The target was the DUF1659 domain-containing protein from Vagococcus.

Target sequence: METIFESKKLELIYEGIGEEKARKQNFGNIKEDTTNEDLAGFASLMGQLAPVEENINSVFVLEKQQINLK

Starting nanobody, numbered sequentially: EVKLVESGGGLVQPGGSLRLSCAASGFTGDLISMGWYRQTPGKQRDLVADIFIFGIIEYGDSVKGRFTISRDNTKNTVYLQMNSLKPEDTAVYYCARLSMSRGIPRRYWGQGTQVTVSS

A model of the two together, with the target as the first chain:
């Protein structure tokens, strides 16, 4: 059985301070070898760039792999 | 003194291609991203392409598949390859750099270069 990397995506969920609605930011072309440590550092930097009314709430790494049954 | 110098804009026919360049100099803070935004009269600047640390790239929806951003690490230069140009791509294109400055992330802008797509 063999697995094949197809894609990796990063999703940042921002939560507003007070009444601000949540916002999502997606990055669709993450290389397979980019580590979760690097992605966490990237997310922290993006949180510094966000408007003062927003904070990073969640960071999701979405990886799609194909499993070959042969 | 920090500086962003764009080049490569001009007039092109629909379906044509252009390559923009932006050279950064004088920055002492850590690079976070460099990229391109565009603006038509009376509208806000829209993201075209941005290349971040770790090679993370973000494209505007209207240019995906047609434009490609790249970076020359040795020269602090980013490029935007624009293929299959449409009249809707007509705008002033601004180079943008996001860098740490005195511990705070700051965005810097170039002067802009005109891209006109017209027959």
């Amino acid at each position: 059985m063999e697995t094949i990397f197809e894609s990796k995506k990063l999703e940042l969920i921002y939560e507003g301070i007070g009444e601000e609605k949540a916002r999502k930011q997606n990055f669709g072309n993450i290389k397979e070898d980019t580590t979760n440590e690097d992605l966490a550092g990237f997310a922290s930097l993006m949180g510094q760039l966000a408007p003062v009314e927003e904070n990073i709430n969640s960071v999701f790494v979405l990886e799609k792999q194909q499993i070959n049954l042969k | 003194e920090v500086k962003l110098v764009e080049s490569g804009g001009g007039l092109v026919q629909p379906g044509g291609s252009l390559r923009l360049s932006c050279a950064a100099s004088g920055f002492t803070g850590d690079l976070i991203s460099m990229g391109w935004y565009r603006q038509t009269p009376g509208k806000q600047r829209d993201l075209v392409a941005d290349i971040f640390i770790f090679g993370i790239i973000e494209y505007g929806d209207s240019v995906k598949g047609r434009f490609t951003i790249s970076r020359d690490n040795t020269k602090n230069t980013v490029y935007l390859q624009m293929n299959s140009l449409k009249p809707e791509d007509t705008a002033v294109y601004y180079c943008a750099r996001l860098s740490m400055s005195r511990g705070i992330p700051r965005r810097y802008w170039g002067q802009g270069t005109q891209v006109t797509v017209s027959s």

Every structure and binding outcome described here came from computation, not measurement.

## Variant 1: Glu58Ser

Glu58Ser, in the binder's CDR2, left predicted affinity about unchanged and was not kept. Serine lay against target Phe27 as glutamate had, suggesting that this contact needed neither a long side chain nor a charge.

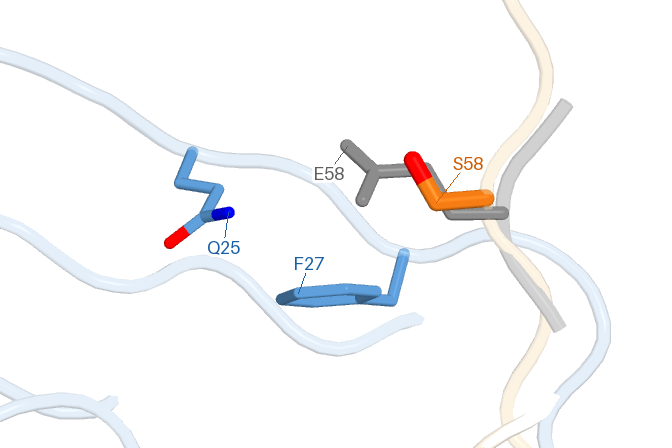
Glu58Ser, with the old side chain in gray, the new one in orange, and target Gln25 and Phe27 in blue. In every panel, a dashed line is a polar contact in that particular model; the text follows the consensus of the predictions, so the two can differ.

## Variant 2: Phe54Val

Phe54Val, also in CDR2, was predicted to bind more weakly than the starting design. Phenylalanine had rested on target helix residues Asp38 and Phe42, whereas valine could not be placed reliably. Its short, β-branched side chain may have fitted this surface poorly.

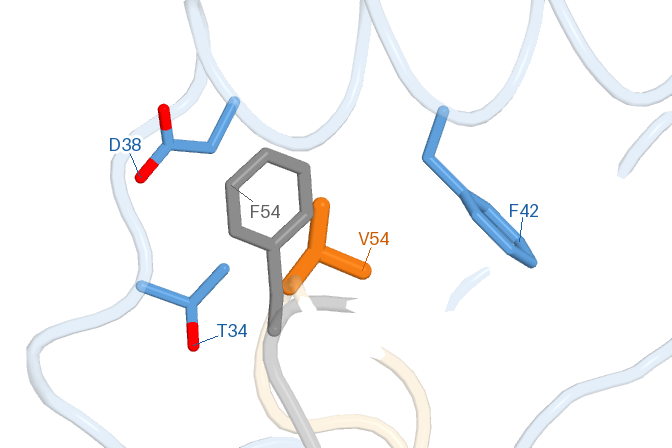
Phe54Val with target Thr34, Asp38 and Phe42.

## Variant 3: Ile56Val

With Ile56Val in CDR2, the modelled interaction got weaker. Isoleucine had occupied a hydrophobic patch formed by target Phe27, Ile30 and Phe42. The variant's pose was uncertain, but removing a methyl group plausibly left this patch underfilled.

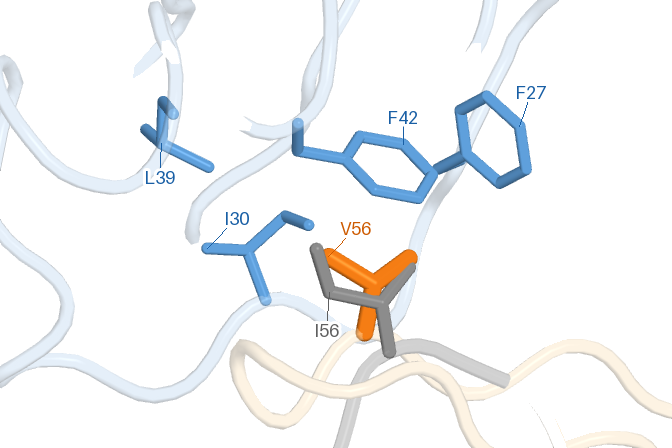
Ile56Val with target Phe27, Ile30, Leu39 and Phe42.

## Variant 4: Phe54His

Phe54His came out level with the starting design in the prediction and was set aside. Histidine still touched target Asp38 but no longer Phe42. Elsewhere, binder Ile32 reached target Leu45 and binder Ile57 reached target Asn29, possibly offsetting that loss.

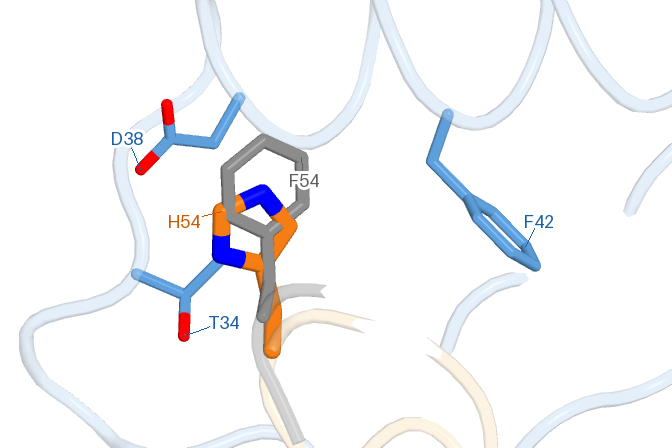
Phe54His with target Thr34, Asp38 and Phe42.

## Variant 5: Phe52Met

The CDR2 mutation Phe52Met was expected to reduce affinity. The phenyl ring had sat against target Phe42 and Met46, and no dependable pose emerged for methionine. A flexible chain, although hydrophobic, was apparently a poor substitute for a rigid ring.

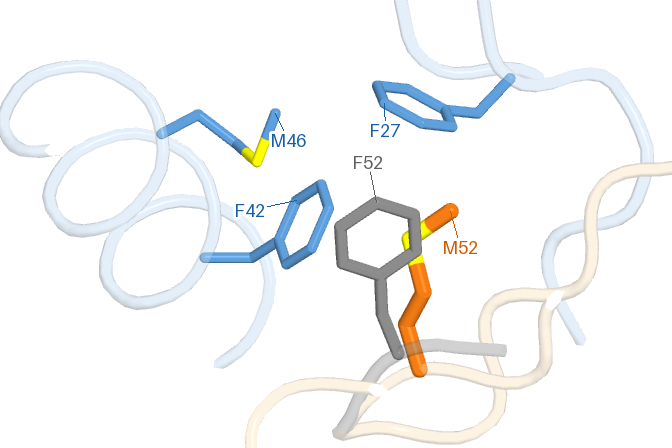
Phe52Met with target Phe27, Phe42 and Met46.

## Variant 6: Gly55Asp

The CDR2 mutation Gly55Asp was expected to enhance affinity, and this variant became the best design so far. Glycine had made no persistent contact with the target. Aspartate lay against Lys31 in a target loop and formed a salt bridge with it, the likely source of the gain.

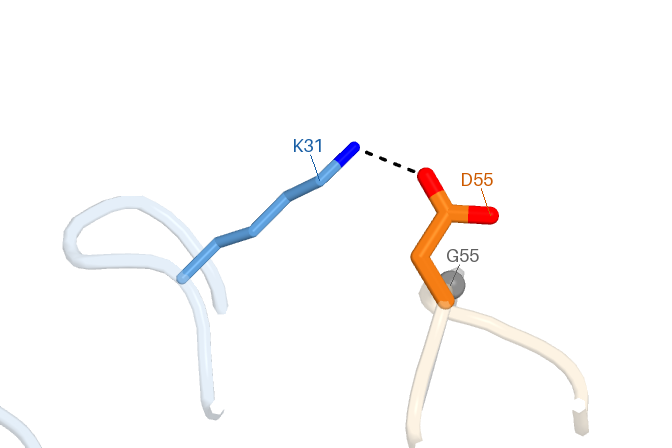
Gly55Asp with target Lys31.

## Variant 7: Phe54Leu

Adding Phe54Leu to the Asp55 design made little difference to predicted binding, so phenylalanine stayed. In this background the ring had touched target Thr34, Asp38 and Phe42, while leucine touched only Asp38. New contacts of binder Ile32 with target Leu49, and binder Phe52 with target Phe27, may have compensated.

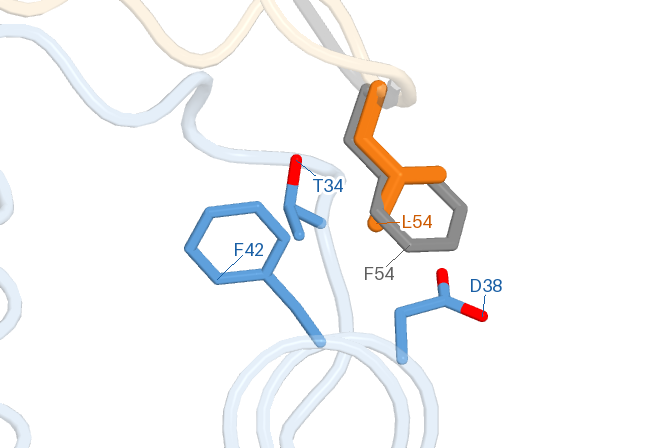
Phe54Leu with target Thr34, Asp38 and Phe42.

## Variant 8: Asp55Asn

Asp55Asn was predicted to destabilize the complex relative to the best design so far. The salt bridge disappeared, and asparagine only grazed target Lys31. Because asparagine resembles aspartate in size but is neutral, the comparison pointed to charge as the useful property.

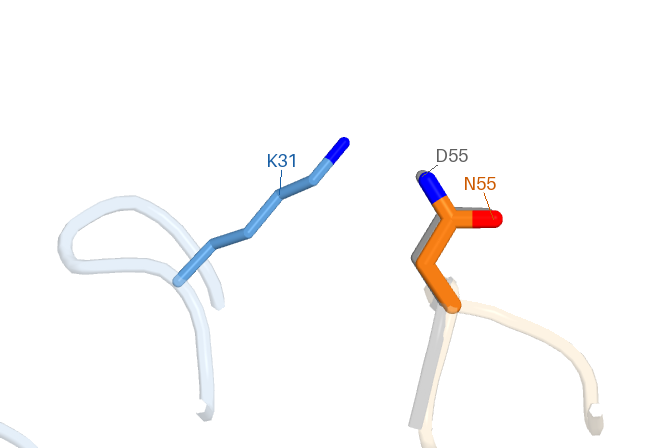
Asp55Asn with target Lys31.

## Variant 9: Ile56Leu

Ile56Leu was predicted to bind more tightly and was carried forward with Asp55. Leucine retained target Phe27, Ile30 and Phe42 and also reached Leu39, suggesting that branching farther from the backbone suited the patch.

Nearby, binder Phe52 met target Phe27, binder Asp55 gained a backbone hydrogen bond to target Asn29, and the backbones of binder Ile57 and target Gly28 became hydrogen bonded. Binder Phe54 lost target Thr34, and Asp55 lost its packing against target Lys31 but kept the salt bridge.

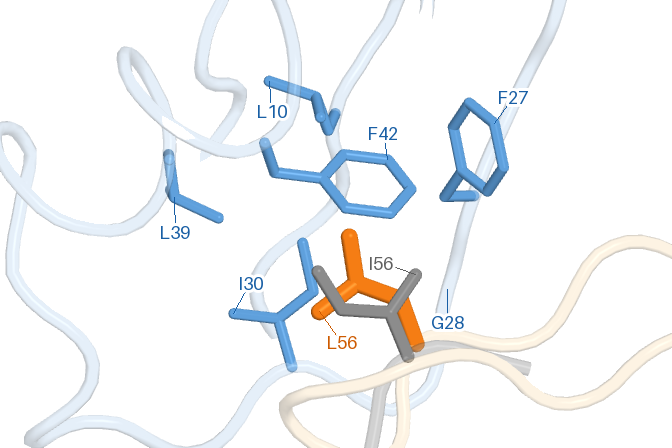
Ile56Leu with target Leu10, Phe27, Gly28, Ile30, Leu39 and Phe42.

## Variant 10: Leu56Tyr

Leu56Tyr came out far behind the best design so far in the prediction. Leucine had nestled among target Phe27, Ile30, Leu39 and Phe42, but tyrosine had no well-defined placement. Its bulky ring and polar hydroxyl were probably hard to accommodate there.

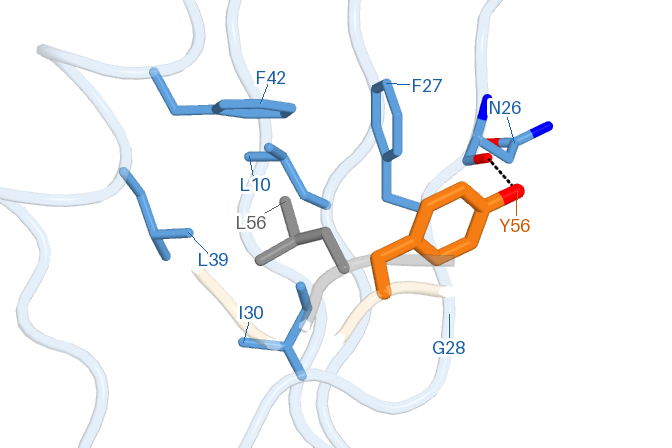
Leu56Tyr with target residues including Phe27, Ile30, Leu39 and Phe42.

## Variant 11: Phe54Leu

Phe54Leu, now in the Asp55/Leu56 design, was predicted to stabilize the complex and was kept. Leucine held on to target Asp38 and gave up Phe42, while binder Ile32 gained target Leu49. Similar changes had accompanied the neutral result in variant 7, so the contacts did not explain the gain. The benefit appeared to depend on Leu56, the only difference between the backgrounds.

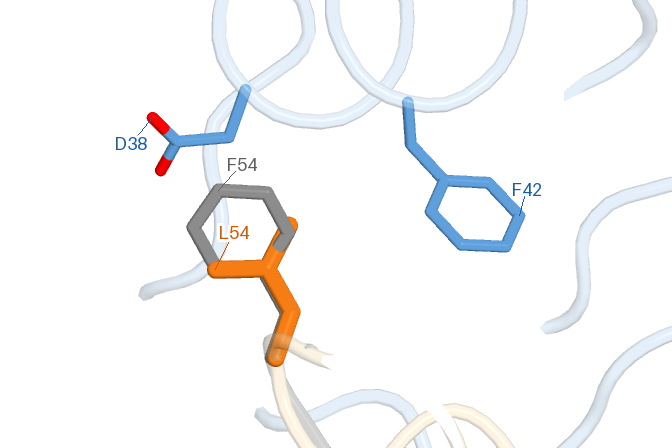
Phe54Leu with target Asp38 and Phe42.

## Variant 12: Met100Arg

Met100Arg, in CDR3, left the modelled interaction about as strong as before and was not adopted. Methionine had only brushed target Leu45 and Gln48, and arginine brushed Leu45 alone. This peripheral location probably explained why a charge was tolerated.

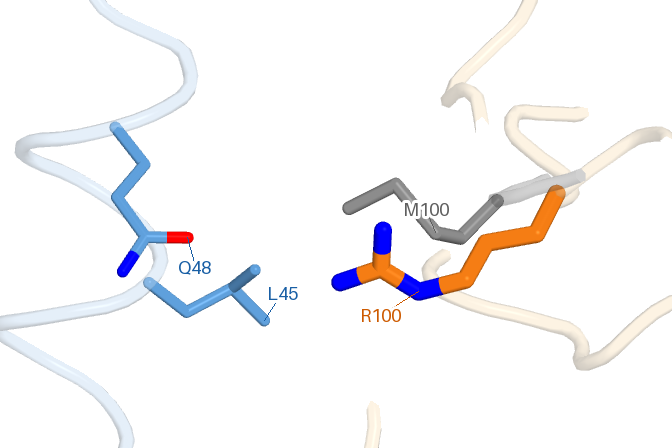
Met100Arg with target Leu45 and Gln48.

## Variant 13: Gly103Ala

Gly103Ala, also in CDR3, had no clear effect on predicted affinity, and glycine was retained. Neither residue made lasting contact with the target. Binder Ile32 lost its contact with target Leu49 at no evident cost.

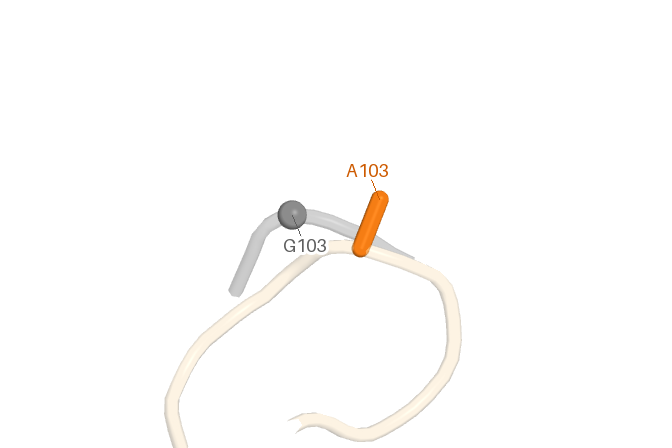
Gly103Ala, with no target residue close enough to be drawn.

## Variant 14: Asp55Phe

With Asp55Phe, the nanobody was predicted to bind more weakly than the best design so far. Phenylalanine preserved the backbone hydrogen bond to target Asn29 and leaned on target Lys31, but could not form the salt bridge. Nonpolar contact with the lysine seemed unable to replace charge pairing.

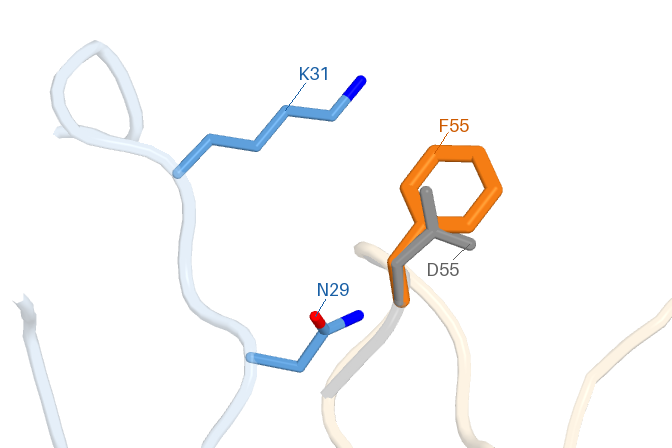
Asp55Phe with target Asn29 and Lys31.

## Variant 15: Ile57Thr

Ile57Thr, in CDR2, roughly tied with the best design so far in the prediction and was not kept. Both residues touched target Asn29 and hydrogen bonded to the backbone of target Gly28. That bond used the binder's main chain, which may explain why the side chain mattered little.

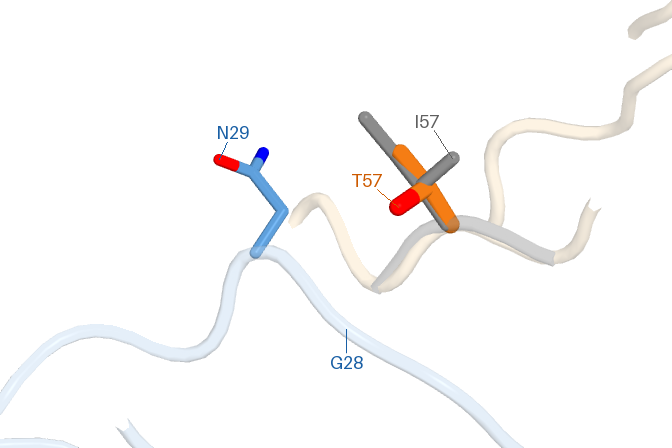
Ile57Thr with target Gly28 and Asn29.

## Variant 16: Phe52Val

Phe52Val was expected to reduce affinity sharply. Phenylalanine had spanned target Phe27 on a strand and Phe42 and Met46 on a helix, whereas valine's position was unresolved. Valine was presumably too small to bridge them, consistent with the milder penalty for the longer methionine in an earlier background.

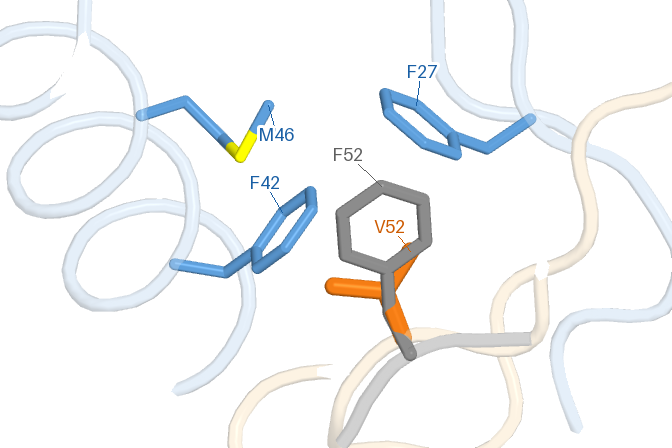
Phe52Val with target Phe27, Phe42 and Met46.

## Variant 17: Ile53Phe

After Ile53Phe in CDR2, predicted binding stayed about the same, and isoleucine was retained. The ring kept the contact with target Phe42 and added Leu45, while binder Ile32 shifted from target Leu49 to Leu45. The wider hydrophobic contact brought no apparent benefit.

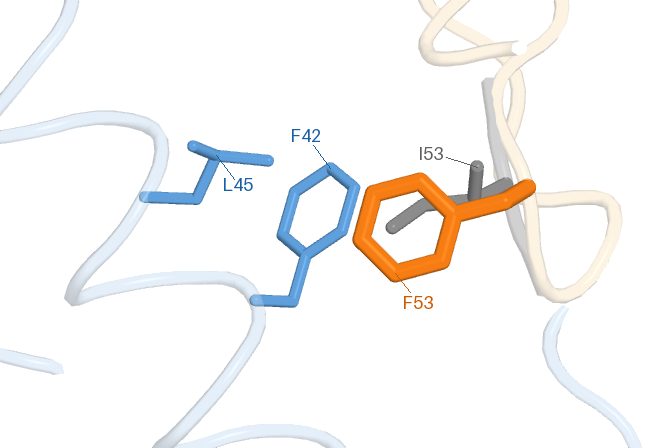
Ile53Phe with target Phe42 and Leu45.

## Final design and target preferences

The best design overall was variant 11, carrying Phe54Leu/Gly55Asp/Ile56Leu. It came out far ahead of the starting design in the prediction, with a confidently modelled interface.

Final sequence: EVKLVESGGGLVQPGGSLRLSCAASGFTGDLISMGWYRQTPGKQRDLVADIFILDLIEYGDSVKGRFTISRDNTKNTVYLQMNSLKPEDTAVYYCARLSMSRGIPRRYWGQGTQVTVSS

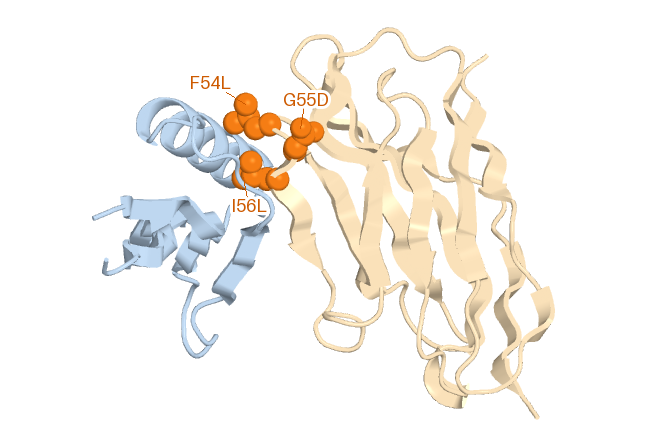
The final complex, with the target in pale blue, the binder in pale orange and the side chains that differ from the start as orange spheres.

CDR2 carried most of the interface, covering the target's hydrophobic surface around Phe27 and Phe42. Binder Ile32, Leu98 and Pro105 also met target Leu49, and binder Glu58 hydrogen bonded to target Gln25.

The predictions favored a binder with an aromatic phenylalanine at 52, leucine filling the hydrophobic patch at 56, and a negatively charged aspartate at 55 opposite target Lys31. Leucine was preferred at 54 once Leu56 was present, while positions 53, 57, 58, 100 and 103 each tolerated the one substitution tried. The predictions argued against smaller or more flexible side chains at 52, valine at 54, loss of the charge at 55, and either an undersized or a bulky polar residue at 56.